How can one binder accommodate a cluster of oily side chains, the hydrogen-bonding backbone of a strand, and a helix carrying both positive and negative charges? This site on a DUF4440 domain-containing protein from Sphingomonadales presents all three to a nanobody.

The target's sequence is: MDAALAGFTEAMDRCWLEQRFGDLAAYLAEDVVMVAPGGSQRISGLDAAIESYRAFMRRSEIRAFRAFDHIVTERGPAAVIEYGWHMAWADGDGEHEANGREILALARRDAGWRVIWRMQLTA

The starting nanobody is: EVQLVESGGGLVQTGGSLRLSCTASGSSISEYSMGWYRQVPGTQYELVAGISTEGSTFYEDSVKGRFTISRDNAKNTLYLQMNSLKPEDTGMYYCAGLFAFPAPLSWGQGTQVTVSS

A model of the two together, with the target as the first chain:
């Protein structure tokens, strides 16, 4: 396994958790596709993807975030990372808590691995 | 508890124009990054245009230069100006917020855009 894939999702999650949204460009492809839970909503492109993280964090105060049970599958210039997550947060509507899984498809680019496709599943 | 009502769709010939509106009630859209989504039946909702709370805009490649998203916070309304329409722009159009994480999105009924050749 390429050593750059170890800790990839942790480093990416620190970017949005610490509100360093521009740094997400080191992890997301220019043409990234993000698919909402249940497959109902799709956002394409780096700027839209970064804004979706920024918009969530603008409205939300994170109480807890945990990611676990990472599975990395590498196939030459392609990889898939799957992991579970738990998040607790507050917003104007009160306190919330959710569990889910995230599936990332990655491609190796000149400057390193980049997420080209992301889907979330919620329990 | 934001309610969103889309309007302004219709039947138009190739090359025509439409202006879509999305009026919100219950909460101010000025606090949200908003977008227009398009669905062809049996497919996912695709974001075609988005606007941040600060006014930055982003567009799907297929609509760049033809569509313009804007909003009027005083009227609590989001707009999509659609010019040089093509048959592939046909679909049901919805407005909604942008989310990176799972939160249920409430869709209104949408507004149908049909572009004939």
């Amino acid at each position: 396994m390429d050593a750059a894939l170890a800790g990839f999702t942790e480093a990416m999650d620190r970017c949005w958790l610490e509100q360093r949204f521009g740094d997400l460009a080191a992890y997301l492809a220019e043409d990234v596709v993000m698919v909402a839970p249940g497959g109902s909503q799709r956002i394409s492109g780096l700027d839209a993807a970064i804004e979706s993280y920024r918009a969530f964090m603008r409205r939300s105060e994170i109480r807890a975030f945990r990611a676990f049970d990472h599975i990395v599958t590498e196939r030459g210039p392609a990889a898939v990372i799957e992991y579970g997550w738990h998040m607790a947060w507050a917003d104007g509507d009160g306190e919330h808590e959710a569990n889910g899984r995230e599936i990332l498809a990655l491609a190796r680019r000149d400057a390193g691995w980049r997420v080209i496709w992301r889907m979330q599943l919620t329990a | 508890e934001v309610q969103l009502v889309e309007s302004g769709g219709g039947l138009v010939q190739t090359g025509g124009s439409l202006r879509l509106s999305c009026t919100a009630s219950g909460s101010s859209i000025s606090e949200y990054s908003m977008g227009w989504y398009r669905q062809v039946p049996g497919t996912q909702y695709e974001l075609v245009a988005g606007i941040s709370t600060e006014g930055s805009t982003f567009y799907e490649d297929s609509v760049k230069g033809r569509f313009t998203i804007s909003r009027d916070n005083a009227k609590n309304t989001l707009y999509l100006q659609m010019n040089s329409l093509k048959p592939e722009d046909t679909g049901m159009y919805y407005c909604a917020g942008l989310f990176a994480f799972p939160a249920p999105l409430s869709w209104g009924q949408g507004t149908q855009v049909t572009v004939s050749s």

All structures and binding changes here come from computation, not experiment. Numbering runs sequentially along each chain rather than following an antibody scheme. Each mutant is built from, and compared with, the best design so far, called the incumbent.

Does Ser33→Arg + Thr53→Val weaken or strengthen the binder's grip? It is predicted to weaken it greatly. In the incumbent, Ser33 of CDR1 hydrogen-bonds to target Glu51 and Arg58, and Thr53 of CDR2 also bonds to that arginine. The mutant loses both hydroxyls and cannot be placed reliably on the target, so neither substitution can be singled out.

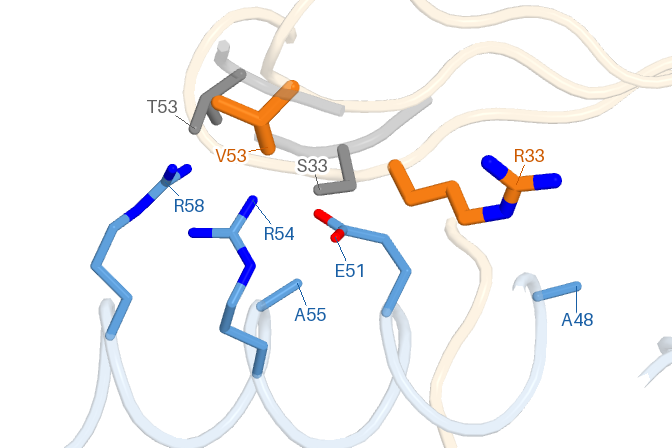
Ser33→Arg + Thr53→Val is shown with old side chains in gray, new ones in orange, and target residues including Glu51 and Arg58 in blue. Each close-up shows one of several predicted models, with close polar atoms joined by dashes; the text counts only contacts that most of the models share.

Is Phe58→Leu predicted to strengthen or weaken binding? It is predicted to weaken it. This CDR2 ring lies against Asp47, Ala48 and Glu51 of the target helix, whereas leucine keeps only Ala48. Binder Ser33 also loses its bond to target Arg58. A broad, flat side chain probably covers this surface better.

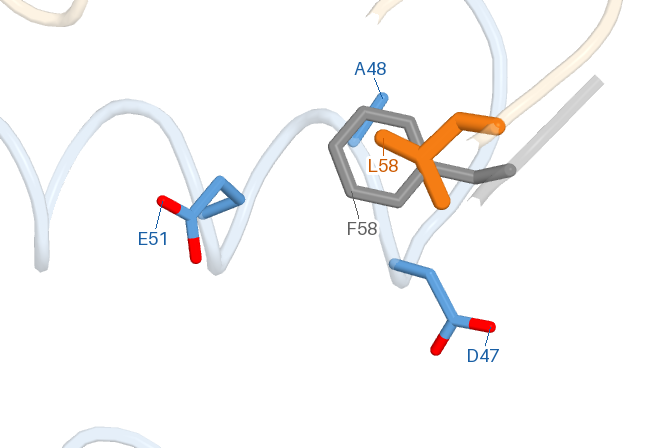
Phe58→Leu appears with target Asp47, Ala48 and Glu51.

Would you call Phe99→Thr a gain, a loss or neutral for binding? It is a predicted gain, and becomes the incumbent. Both versions of this CDR3 residue only graze target Gln41, Ile43 and Ser52, with threonine also brushing Phe56. Binder Phe101 gains contact with target Gln120, while binder Ala100 loses a backbone hydrogen bond to it. These small shifts do not clearly explain the improvement.

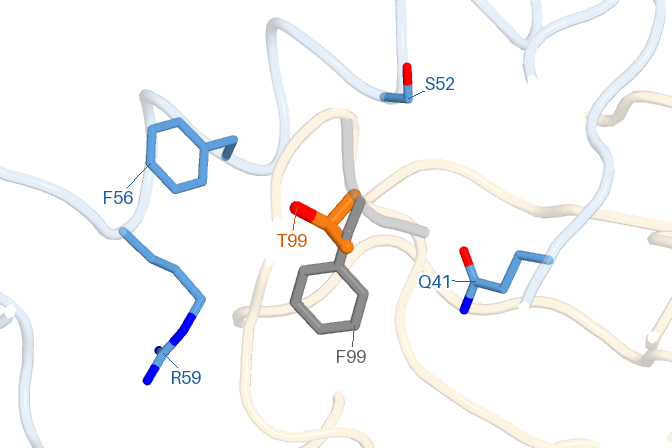
Phe99→Thr appears with target Gln41, Ser52, Phe56 and Arg59.

Does Phe101→Ile + Leu105→Phe loosen or tighten the grip? It loosens the modelled grip. In CDR3, Phe101 nestles among target Trp16, Tyr53, Phe56, Met87 and Gln120, but isoleucine reaches only Phe56 and Met87. Binder position 105 makes no lasting contact in either form. Poorer filling of the hydrophobic cluster is a likely cause, although the substitutions are not tested separately.

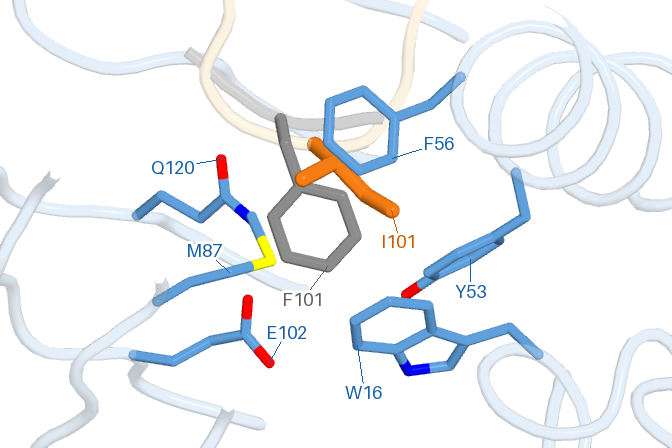
Phe101→Ile is drawn with target residues including Trp16, Tyr53, Phe56 and Met87.

Should we expect stronger or weaker binding from Thr99→Ile + Phe101→Leu? Predicted binding is much weaker. Binder Ile99 gains contact with target Ala36 and a backbone hydrogen bond to target Ser52, but Leu101 retains only Trp16 and Phe56 of the ring's partners. Binder Ala100 also loses its backbone bond to target Ser52. The losses appear to outweigh the new contacts.

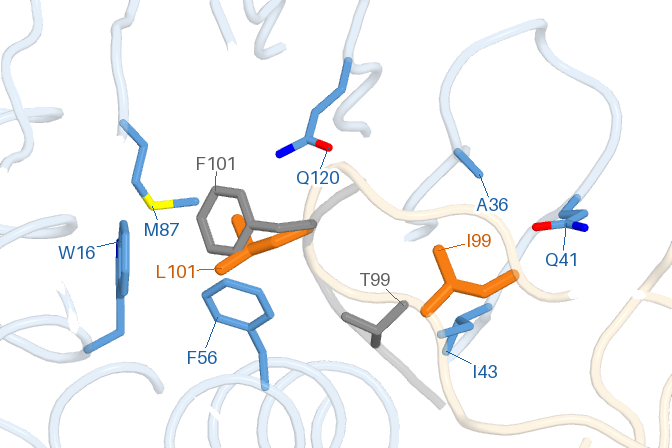
Thr99→Ile + Phe101→Leu is drawn with target residues including Trp16, Ala36 and Phe56.

Is Ser33→Asp a gain, a loss or neutral? It is a large predicted loss. The binder's serine hydrogen-bonds to target Glu51, and with aspartate no dependable binding arrangement emerges. Repulsion between the acids may contribute, but the earlier arginine-containing mutant also fares badly, suggesting that this position needs something small and uncharged.

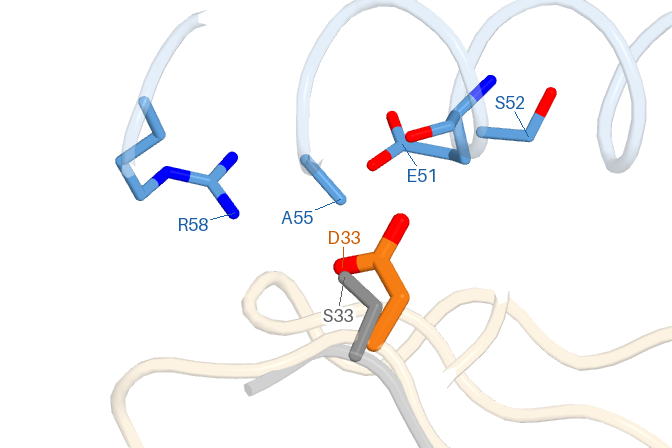
Ser33→Asp appears with target Glu51, Ser52, Ala55 and Arg58.

Will Leu98→Asp + Phe101→Leu weaken or strengthen the hold on the target? The computed hold is far weaker. The incumbent's Leu98, in CDR3, rests against target Ile43, Glu51 and Ser52, while its Phe101 occupies the hydrophobic cluster. The mutant's placement is too uncertain to assign contacts. Putting an acid near a glutamate while removing an aromatic ring plausibly harms both patches.

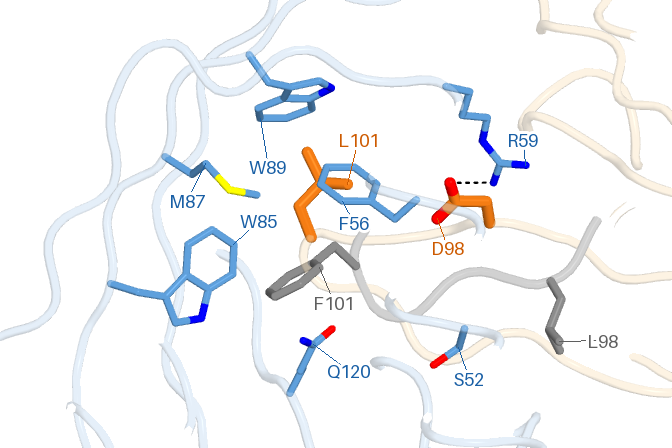
Leu98→Asp + Phe101→Leu is drawn with target residues including Ser52, Phe56 and Met87.

Is Tyr32→Leu + Ala100→Gly expected to strengthen or weaken binding? It is expected to weaken it. In CDR1, Leu32 still touches target Arg59 but lacks tyrosine's hydrogen bond. In CDR3, Ala100 fits against target Ser52 and Tyr53 and bonds through its backbone to target Ser52 and Arg118, whereas glycine merely skims that serine. Losing the methyl group may loosen the loop, though either substitution could matter.

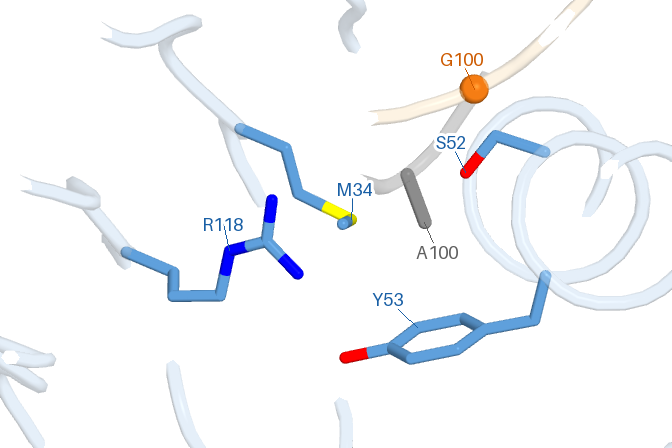
Ala100→Gly appears with target Met34, Ser52, Tyr53 and Arg118.

How would you class the binder's Ser52→Asp: gain, loss or neutral? The prediction is a loss. This CDR2 serine sits against target Glu51, and aspartate keeps the contact while bringing two negative charges together. Binder Glu54 also loses its salt bridge to target Arg58. Unfavorable electrostatics is a reasonable explanation.

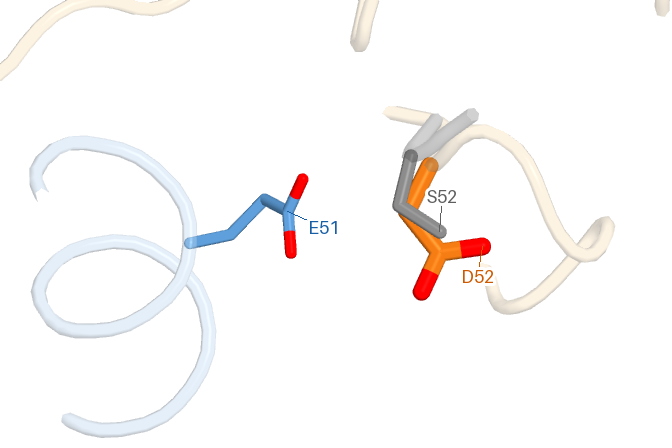
Binder Ser52→Asp appears with target Glu51.

Does the binder's Thr53→Tyr weaken or strengthen its grip? Neither, as the predicted grip is essentially unchanged, and the incumbent stays. Tyrosine still leans on target Arg58 but gives up threonine's hydrogen bond. That arginine loses its salt bridge to binder Glu54 and gains a bond to the backbone of binder Glu31, so the changes may roughly cancel.

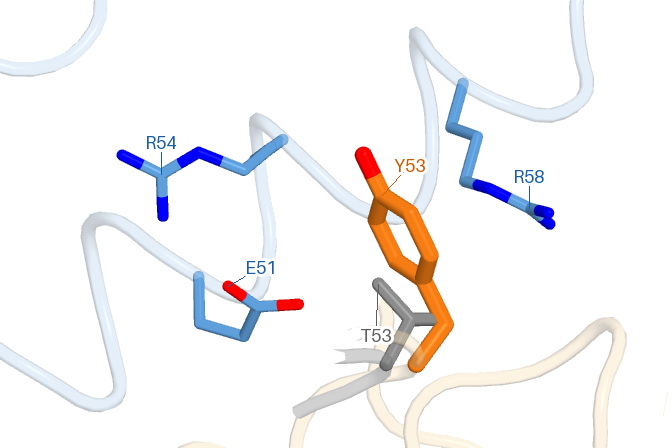
Binder Thr53→Tyr appears with target Glu51, Arg54 and Arg58.

Is Tyr32→Glu + Pro102→Ile predicted to strengthen or weaken binding? It is predicted to strengthen it, and both substitutions enter the incumbent. In CDR3, Pro102 only brushes target Gln120 and Thr122, whereas isoleucine settles against target Pro37, Trp85 and Thr122. Binder Glu32 makes scant contact with target Arg59, which now hydrogen-bonds to binder Thr99 and the Leu98 backbone instead of the tyrosine. Added hydrophobic contact plausibly helps, but the credit belongs to the pair.

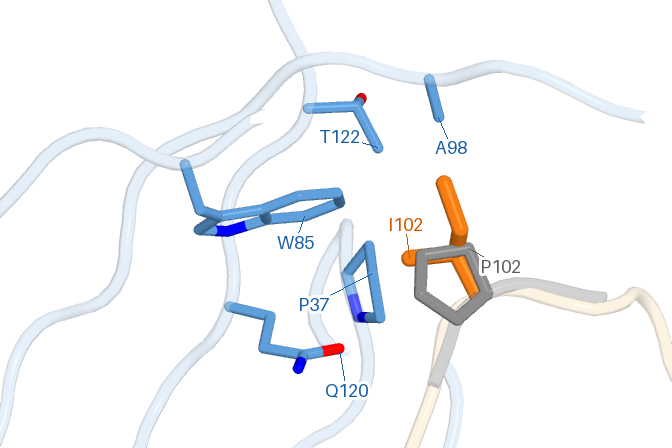
Pro102→Ile is drawn with target residues including Pro37, Trp85 and Thr122.

Does Ile102→Phe count as a gain, a loss or neutral? It is a computed gain and becomes the incumbent. The ring keeps target Trp85 and trades Pro37 and Thr122 for Trp16, Tyr53, Phe56 and Met87. A large aromatic side chain apparently suits this mostly aromatic cluster well enough to offset the lost bond between binder Thr99 and target Arg59.

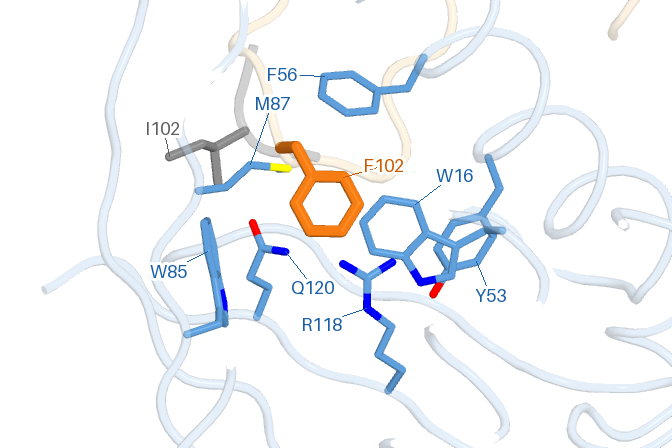
Ile102→Phe is drawn with target residues including Trp16, Tyr53, Phe56, Trp85 and Met87.

Will Ser33→Lys loosen or tighten the grip? It loosens the predicted grip severely. Lysine might seem a natural partner for target Glu51, but it replaces a hydroxyl bonded to both Glu51 and Arg58, and the mutant finds no trustworthy placement. Since either charge fares badly here, limited room is a plausible common cause.

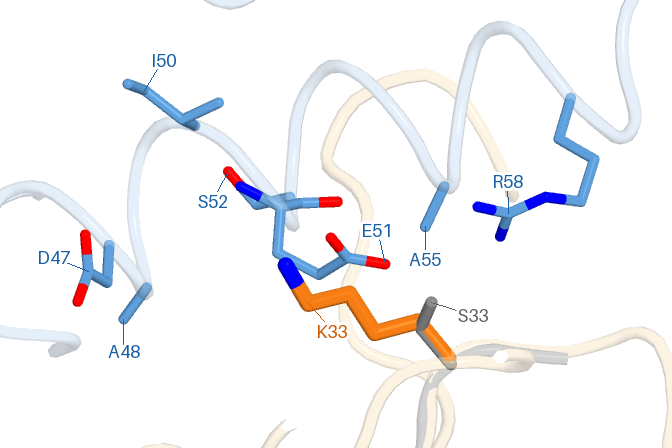
Ser33→Lys is overlaid on the incumbent's pose, with target residues including Glu51, Ala55 and Arg58.

Should Ser33→Gln + Phe58→Tyr give stronger or weaker binding? Binding is predicted to be far weaker. Both original residues contact the target helix around Glu51, and the mutant's position on the target is unresolved. Glutamine is neutral but longer than serine, which fits the idea of limited room, although the tyrosine's share is unknown.

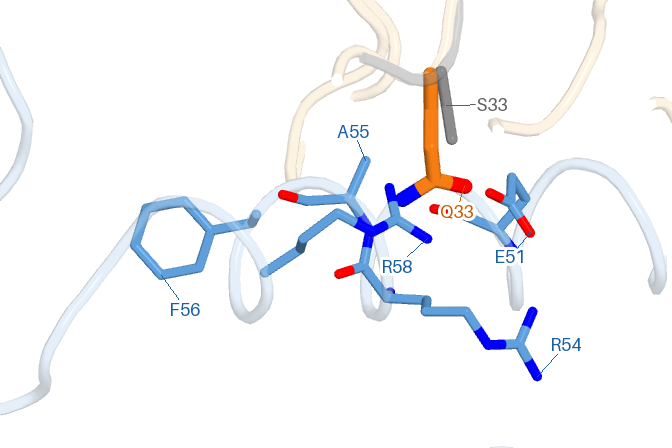
Ser33→Gln is overlaid on the incumbent's pose, with target residues including Glu51, Arg54 and Arg58.

Would you label Glu31→Trp a gain, a loss or neutral? It is a predicted loss. Either side chain at this CDR1 position hardly reaches target Arg58. Farther away, binder Phe102 exchanges target Trp85 for Pro37, and binder Phe101 picks up target Met87. The contacts offer no clear cause.

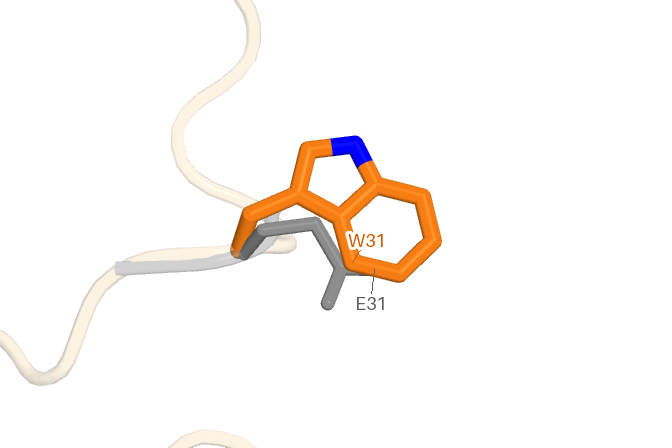
Glu31→Trp is shown with no target residue near enough to draw.

Does Phe101→Met weaken or strengthen the hold? Neither, since predicted binding stays about the same, and the incumbent is kept. With Phe102 in the hydrophobic cluster, the incumbent's Phe101 lies along target Met34, Val35, Ala36, Gln41 and Ile43. Methionine instead meets target Ser52, Tyr53 and Phe56, while binder Ala100 loses its packing against the first two. One set of contacts seems to compensate for the other.

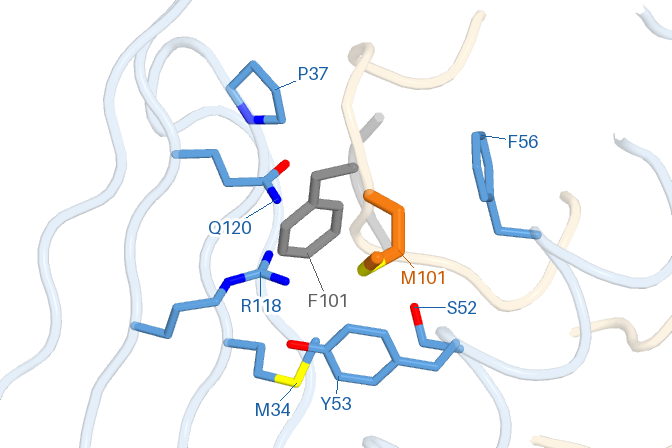
Phe101→Met is drawn with target residues including Met34, Ser52, Tyr53 and Phe56.

The best design overall carries Tyr32→Glu + Phe99→Thr + Pro102→Phe, and is predicted to bind far better than the start, in a confidently modelled complex.

Its sequence is: EVQLVESGGGLVQTGGSLRLSCTASGSSISEESMGWYRQVPGTQYELVAGISTEGSTFYEDSVKGRFTISRDNAKNTLYLQMNSLKPEDTGMYYCAGLTAFFAPLSWGQGTQVTVSS

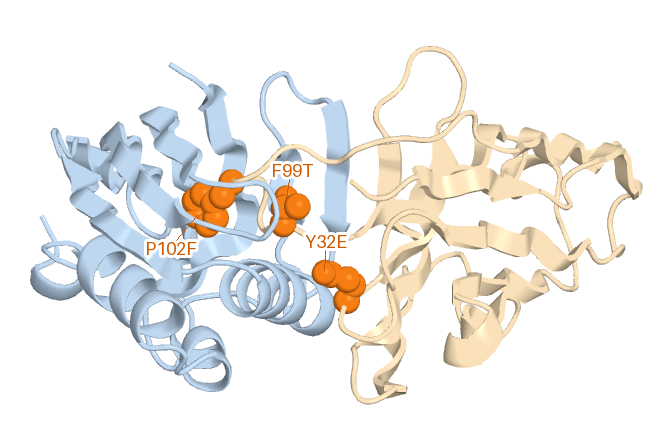
The whole final complex shows the target in pale blue and the binder in pale orange, with side chains that differ from the start as orange spheres.

What, then, does this target want from a binder? At its hydrophobic cluster, the predictions favor an aromatic ring at binder position 102, supported by nonpolar Leu98, compact Ala100 and either phenylalanine or methionine at 101. They prefer threonine to phenylalanine at 99. Along the target's Ser40 to Arg42 strand, binder framework residues Tyr45 and Leu47 supply backbone hydrogen bonds, with Gln44 bonding alongside, though none of these is varied.

At the charged helix, the predictions favor the binder's small Ser33, uncharged Ser52 and broad Phe58. They argue against placing acids beside target Glu51, against shrinking the side chains that meet the hydrophobic cluster, and most consistently against larger or charged replacements for binder Ser33.